# Fitting a minibinder to a DUF3368 protein

How do you cover a strip of greasy side chains and also accommodate the polar groups around it? That is the problem posed by this site on a DUF3368 domain-containing protein from Cyanophyceae. Its helices display leucines and isoleucines, with a histidine, asparagines and acidic loops nearby. Burying hydrocarbon is generally favorable, but a polar group that loses its water needs a new partner.

The target sequence: MIISDTSVISNLISIDHLFLLKILYQQVIIPQAVYNELSRFYPQILDYLQQESFSMIQVKSVTDQNKVYQLQQEAKLDDGESEAIILALELKTDLLLIDERRGRSVAQRLGIRITGLLGILLGNLRIFSYKYLL

The starting minibinder, 69 residues long: MNFNENLTERELNFLKALAYLVLLAYLKRKGEKEEFEKYEKKFIEIVEKHATEKEKKVLYKFLKEIKEQ

Folding the sequences together gives this model.
Amino acid sequence: MIISDTSVISNLISIDHLFLLKILYQQVIIPQAVYNELSRFYPQILDYLQQESFSMIQVKSVTDQNKVYQLQQEAKLDDGESEAIILALELKTDLLLIDERRGRSVAQRLGIRITGLLGILLGNLRIFSYKYLL
Amino acid sequence: MNFNENLTERELNFLKALAYLVLLAYLKRKGEKEEFEKYEKKFIEIVEKHATEKEKKVLYKFLKEIKEQ
């Protein structure tokens, strides 16, 4: 089970490779706040999400909104990051896709396994050592 | 969105090249020869236009490995 924050999805859109989520993952869950953010900044995403080719992206709501508000206050995270982290805890996710630095740090402290865009790309090319990039 | 607000055009195009390699690896495994050739051309175009010589060596080594799998 994979959950994504806005940052990874928007970065994939920026490099014209959003379809990689379909190729690489069977299901990606986004919290309602992430859907709302994507809809506002990338209106064309609504058409993508209605296509059968992106039916593996599902929207889910966080159950415990009080925990979302607490995390926002304590860690100063936005709605999308806070909902993604809390939803990851509620669903006991295998992986949270997140690129924003503060959200990554908070998720790691909470014991959530994370990766970002570079990790997704290099992880799928992992036959080749990182030393070629250093 | 604050992903890589300080990314240069070169760094962004390097990420695009890596994304094309992931797609090419997928298409190779699926046996999609025509689609592979289509996206290989797009990959080469980005690499030749934007990549440094060091980046080219790494990116073309990945492509070679994909083609030989």

All structures and binding outcomes here are computed rather than measured. At the start, the binder's first helix makes most of the contacts, lying against target residues that include Ile15, His17, Leu121 and Leu125. Each step modifies the running best, initially this design, and is compared with it. Changes always refer to the binder.

## L12P+L15G+E65K

The L12P+L15G+E65K variant is predicted to associate far less readily than the running best. Beforehand, binder Leu12 rests on target Ile15, binder Leu15 grazes target Ile15, Leu118 and Leu121, and binder Glu65 brushes target Phe128. Afterward, the binder cannot be placed reliably. Proline and glycine both tend to destabilize helices, so damage to the first helix is plausible. The starting design stays.

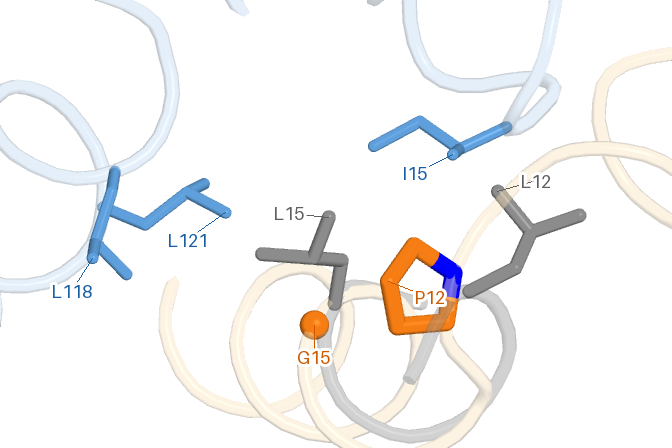
L12P and L15G laid onto the earlier pose near target Ile15, Leu118 and Leu121, with old side chains gray, new ones orange and target residues blue. Throughout, dashed lines are the polar contacts of just the one model drawn; a bond that most other predictions lack is treated as absent in the text.

## N6K+V58I+F62K

The predicted binding verdict on N6K+V58I+F62K: improved. In the binder's third helix, Phe62 only skims target Leu125, whereas Lys62 lies against target Leu125 and Ile127 and hydrogen-bonds to the Leu125 backbone. Lysine suits such a spot, with a hydrocarbon stem for packing and an amine tip for a backbone carbonyl.

Binder Ile58 reaches target Tyr132, where valine had no stable contact, while position 6 remains unengaged. The pose also shifts, bringing binder Leu15 onto target Leu118 and binder Leu18 onto target Leu125. All three changes are carried forward.

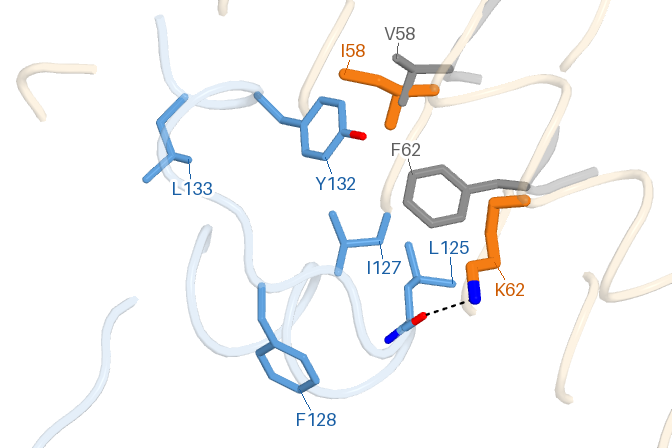
F62K and V58I beside target Leu125, Ile127 and Tyr132.

## K62F

Should K62F be adopted, the target is expected to be held more weakly. Phenylalanine still meets target Leu125, but the backbone hydrogen bond and the contact with target Ile127 disappear. As the pose shifts, binder Leu18 also leaves target Leu125. This lone reversal shows that lysine contributes to the previous gain, perhaps by anchoring the pose. Binder Lys62 stays.

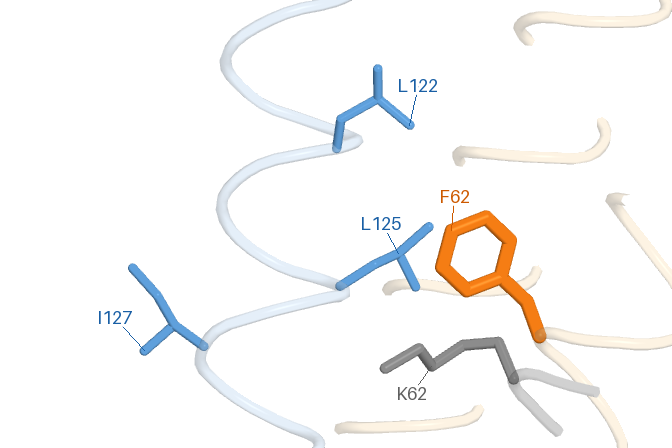
K62F beside target Leu122, Leu125 and Ile127.

## K6N

K6N appears to have essentially no effect on predicted binding. Neither lysine nor asparagine at this loop position keeps hold of the target, suggesting that N6K was a passenger earlier. The running best is unchanged.

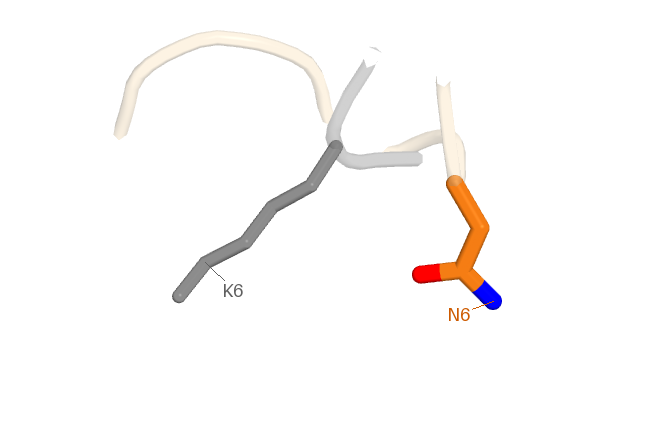
K6N, with no target residue close enough to draw.

## R10E

Introduced into this binder, R10E is roughly neutral for modelled binding. This first-helix position has no lasting target contact with either charge, which probably explains the tolerance. Binder Asn4 loses its contact with target Glu100 at no evident cost. The change is not kept.

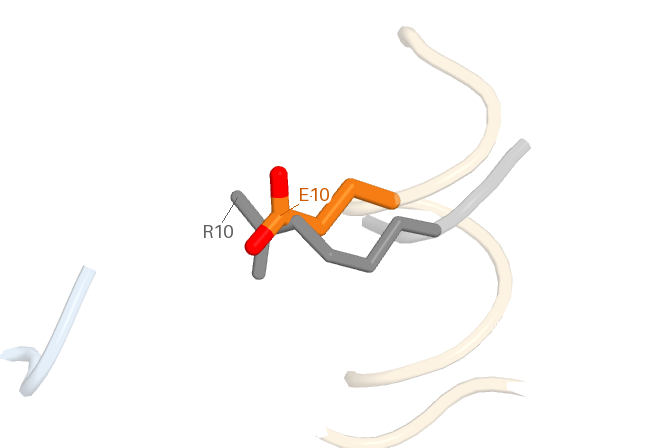
R10E, with no target residue within drawing range.

## N4D+L15R+A19I

With N4D+L15R+A19I, the binder is predicted to associate far less readily. Binder Asn4 touches target Glu100 and Arg101 and hydrogen-bonds to the latter's backbone; aspartate does none of this. Binder Leu15 sits against target Ile15, Leu117 and Leu118, while arginine only grazes the leucine patch, a poor setting for a charge.

At binder position 19, isoleucine keeps alanine's contact with target His17 and adds Phe19, Leu20 and Leu121, but binder Val22 trades target Leu121 for Leu20. Crowding is possible, though the three effects cannot be separated. None is kept.

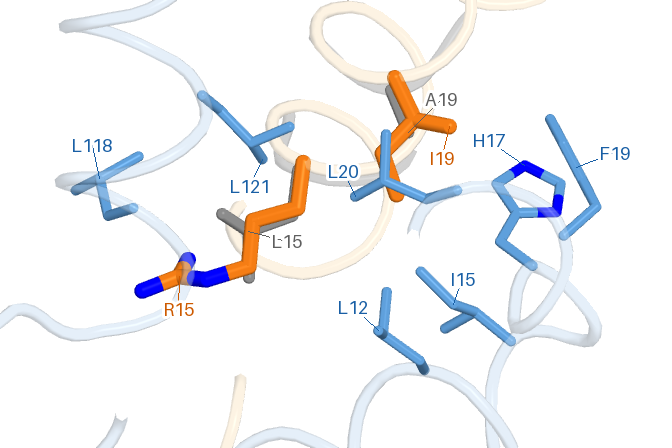
A19I and L15R among target Ile15, His17, Leu20, Leu118 and Leu121.

## F3E+N4D+L15P

For F3E+N4D+L15P, the computed verdict is worsened binding. The binder's opening loop lets go, with position 3 leaving target Asp99 and position 4 leaving target Glu100 and Arg101. The new carboxylates may be repelled by this acidic stretch. Binder Pro15 retains target Leu117 and Leu118 but loses Ile15, so the complex survives a helical proline here. The changes are discarded.

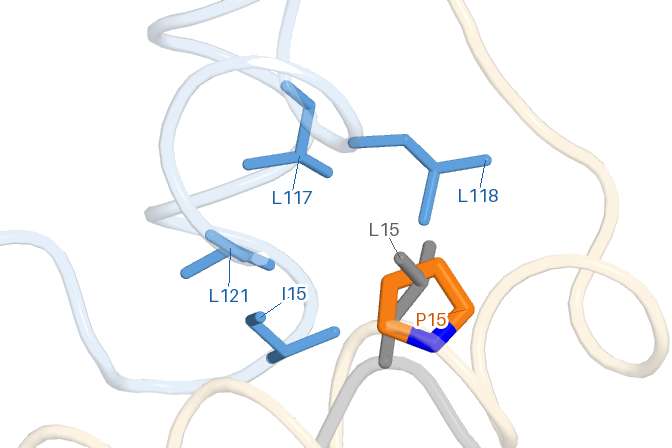
L15P near target Ile15, Leu117, Leu118 and Leu121.

## F3Y+A19T+K62Y

If F3Y+A19T+K62Y is adopted, the predicted hold on the target becomes far weaker. Binder Thr19 gains a hydrogen bond to target His17 and contacts with target Leu20 and Leu121. However, binder Tyr3 loses target Asp99, and binder Tyr62 lacks lysine's bond to the target Leu125 backbone. The pose moves, separating binder Leu15 from target Leu118 and binder Leu18 from target Leu122. The local gain seems unable to repay these wider losses, and the running best stands.

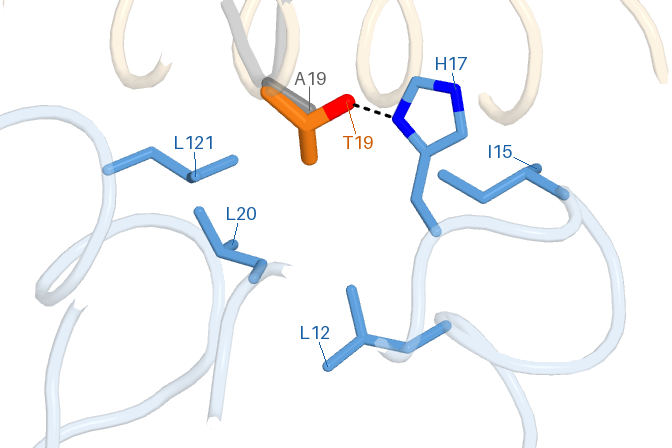
A19T near target His17, Leu20 and Leu121.

## L7Y

L7Y appears to improve binding in the predictions. Binder Leu7, in the opening loop, has no settled partner. Tyrosine lies against target Asn11 and Asp99 and hydrogen-bonds to that aspartate. Its ring offers a packing surface and its hydroxyl a donor for the carboxylate, a likely reason it suits this polar edge. Binder Leu15 also gains target Leu121, while binder Asn4 releases target Glu100. L7Y joins the running best.

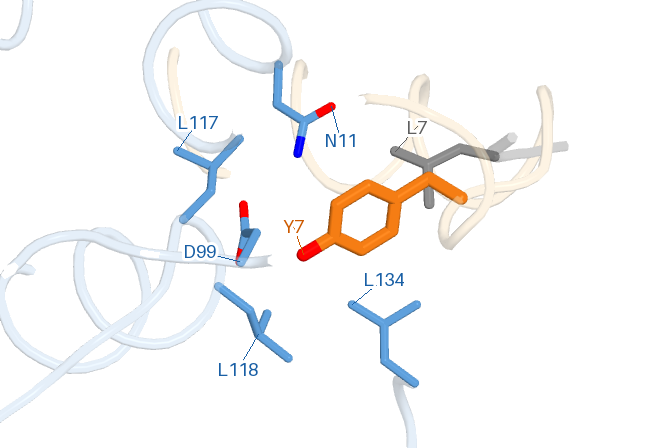
L7Y beside target Asn11, Asp99 and Leu117.

## K6F+Y7F+K16E

Introduced together, K6F+Y7F+K16E are a large setback for predicted binding. No dependable pose emerges, so only the old contacts offer clues. Y7F removes the hydroxyl that bonds to target Asp99. K16E replaces a lysine resting on target Ile15 and may put negative charge near target Asp16. K6F alters a loop position that had no regular partner. All three are dropped.

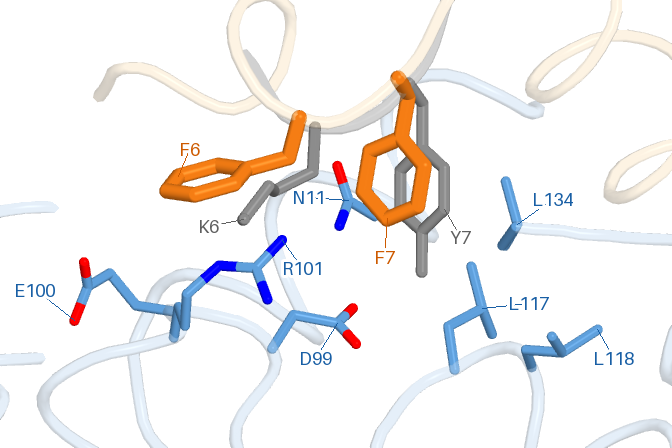
Y7F and K6F laid onto the earlier pose near target Asn11, Asp99, Glu100 and Arg101.

## F3N+A19Q+Y20Q

The F3N+A19Q+Y20Q variant is expected to associate much less readily. In the running best, binder Phe3 now meets target Thr6, Ser10 and Phe41. Binder Ala19 and Tyr20 both touch target His17, with the alanine also against target Leu121. Replacing all three with polar amides leaves no trustworthy pose, possibly because too much nonpolar packing is lost. The variant is set aside.

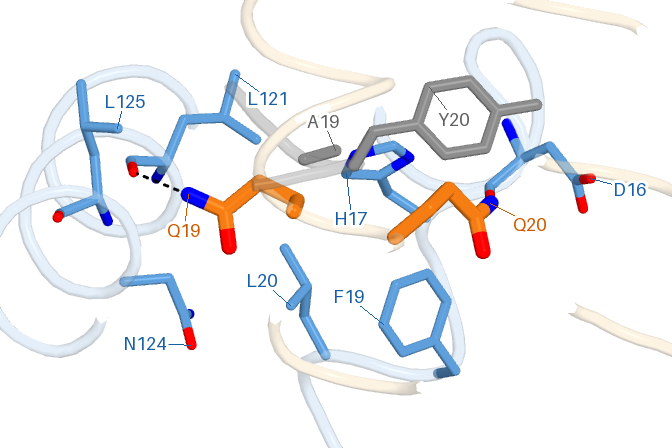
A19Q and Y20Q near target His17, Phe19, Leu20 and Leu121.

## F14R+L18K+L21V

The modelled binding verdict on F14R+L18K+L21V: greatly worsened. These first-helix positions cover a hydrophobic stretch, with binder Phe14 on target Leu133, binder Leu18 on target Leu121, Leu122 and Leu125, and binder Leu21 on target Leu125. The variant has no convincing placement. Burying positive charges among leucines is probably costly, and the shorter valine may add to the loss. Nothing is carried forward.

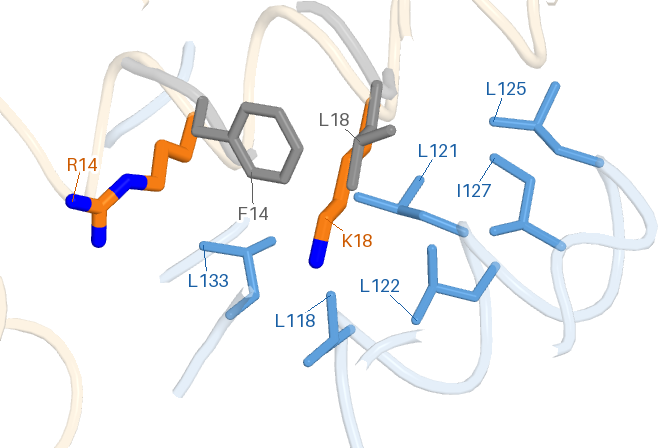
L18K and F14R laid onto the earlier pose near target Leu121, Leu122, Leu125 and Leu133.

## K6N+L23F+E35A

Should K6N+L23F+E35A be adopted, the target is predicted to be held more tightly. Binder Leu23 reaches only target Phe19, while the broader phenylalanine spans target Phe19, Leu20 and Ile23. Binder Asn6 makes only glancing contacts, and position 35, in the second helix, remains unengaged.

Elsewhere, binder Lys16 forms a salt bridge with target Asp16, and binder Tyr39 hydrogen-bonds to target His17. Better hydrophobic coverage by L23F is an appealing explanation, but no variant isolates it. The trio becomes part of the running best.

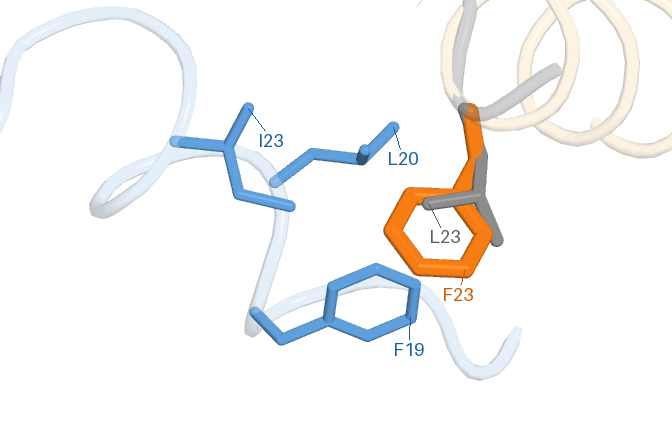
L23F beside target Phe19, Leu20 and Ile23.

## Y7W+L15F+K54Q

Y7W+L15F+K54Q appears to impair computed binding. Binder Trp7 keeps target Asn11 and reaches Leu117, but forfeits the hydrogen bond to target Asp99. Binder Phe15 keeps target Leu118 while exchanging Leu117 and Leu121 for Leu134. In the third helix, binder Gln54 loses lysine's contact with target Tyr132. The larger rings may fit less well, though the blame could be shared. These changes are rejected.

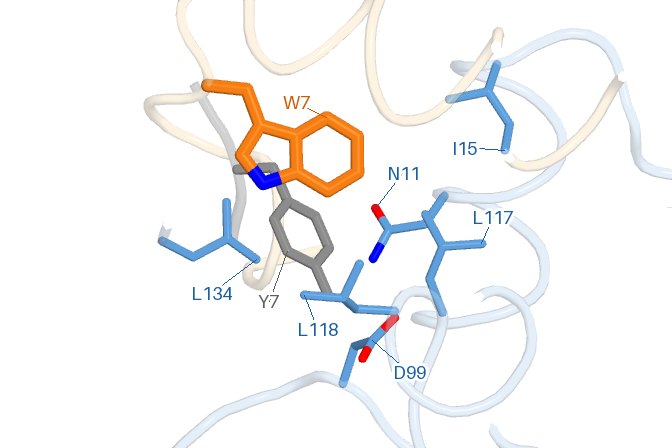
Y7W near target Asn11, Asp99 and Leu117.

## L12M+L15W+K16V

In this binder, L12M+L15W+K16V is a major setback for predicted binding. Originally, binder Leu12 and Lys16 both touch target Ile15, and binder Leu15 nestles among target Leu117, Leu118 and Leu121. The variant's pose is too uncertain to interpret. Tryptophan may be too bulky for the leucine patch, and valine cannot supply the salt bridge to target Asp16. The running best is retained.

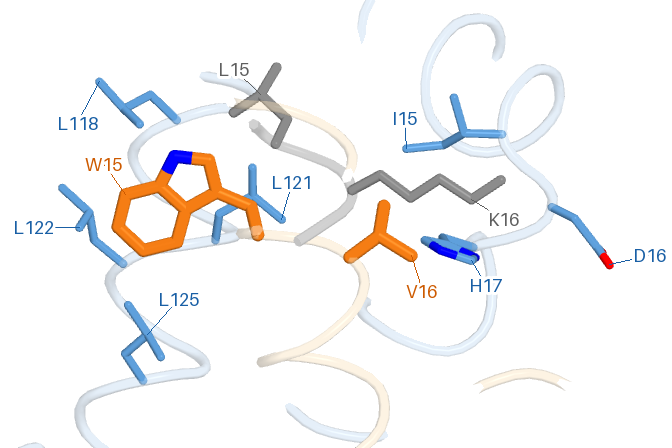
L15W and K16V near target Ile15, Asp16, Leu118 and Leu121.

## L15Y+Y39E+K62F

Carrying L15Y+Y39E+K62F, the binder is predicted to associate less readily. Binder Tyr15 holds target Leu117 and Leu118 but misses Leu121, and binder Glu39 loses the hydrogen bond to target His17. Binder Phe62 touches target Leu125, Tyr130 and Leu133 without lysine's backbone bond. As with K62F alone, binder Leu18 slips off target Leu125. The new aromatic packing apparently cannot make up the difference, and the changes are left behind.

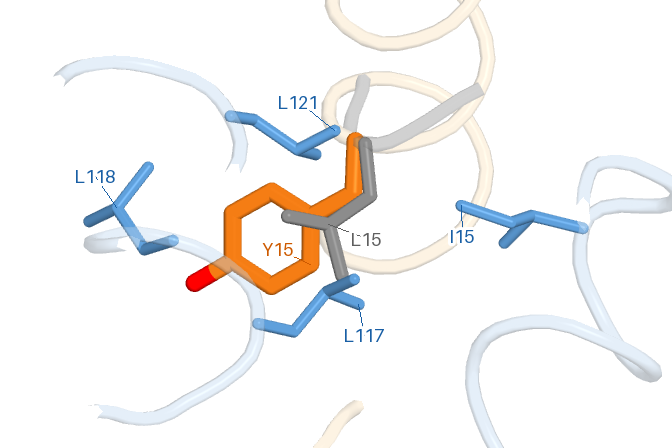
L15Y beside target Ile15, Leu117, Leu118 and Leu121.

## L18F

The predicted verdict on L18F: binding worsens. Phenylalanine keeps leucine's contacts with target Leu121, Leu122 and Leu125 and adds Ile127 and Leu133, while binder Lys54 loses target Tyr132. The contacts do not clearly explain the result, although the rigid ring might disturb neighboring packing. Binder Leu18 stays.

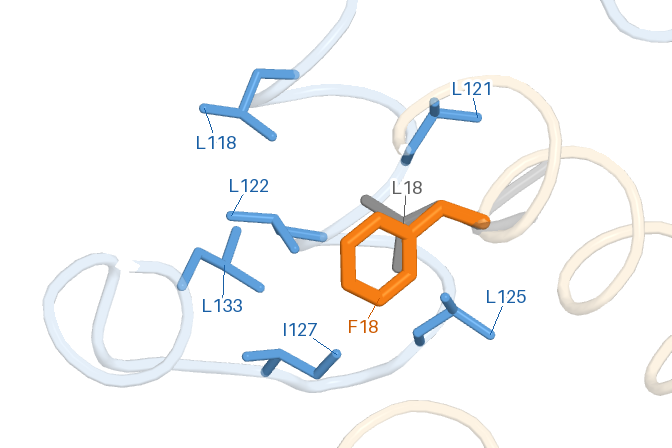
L18F among target Leu121, Leu122, Leu125, Ile127 and Leu133.

## L7Y+L23F+E35A+V58I+F62K

The overall best design carries these five changes, with position 6 back at its original asparagine. Its interface is modelled with confidence, and it is predicted to bind far better than the starting design.

Its sequence: MNFNENYTERELNFLKALAYLVFLAYLKRKGEKEAFEKYEKKFIEIVEKHATEKEKKILYKKLKEIKEQ

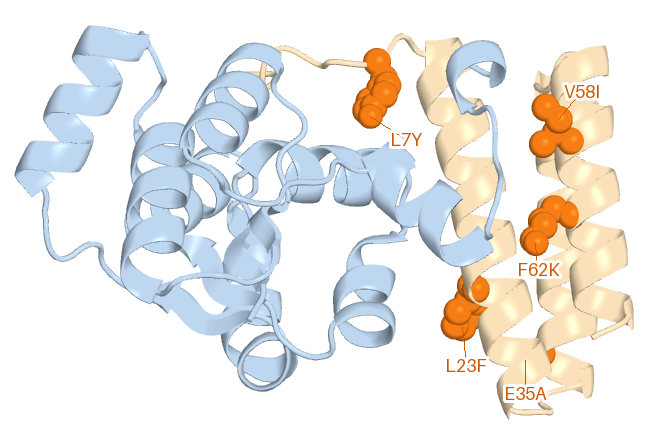
The whole final complex, with the target pale blue, the binder pale orange and side chains that differ from the start as orange spheres.

## What this target wants

The predictions favor a hydrophobic helix face over the target's leucines. Binder Leu15, Leu18, Leu21 and Val22 cover the patch running from target Leu117 to Leu125, with binder Phe14 on target Leu133. Binder Phe23 and Tyr26 extend aromatic coverage toward target Phe19 and Ile23, while the small binder Ala19 and its neighbor Tyr20 meet target His17.

Around that core, they favor side chains that both pack and make a polar bond. The strongest evidence is for binder Tyr7, bonding to target Asp99, and binder Lys62, bonding to the target Leu125 backbone, since each is tested alone. Binder Lys16 with target Asp16 and binder Tyr39 with target His17 add polar links whose individual worth is less certain, as is that of binder Phe3 against target Phe41 and Tyr42.

The predictions argue against charges on the leucine patch, acidic residues at binder positions 3 and 4, and phenylalanine at binder positions 18 or 62. Every replacement of binder Leu15 or Ala19 also fares worse, though always alongside other changes. Touching more of the target is not enough in itself: the favored designs preserve the core's fit and give the polar rim suitable partners.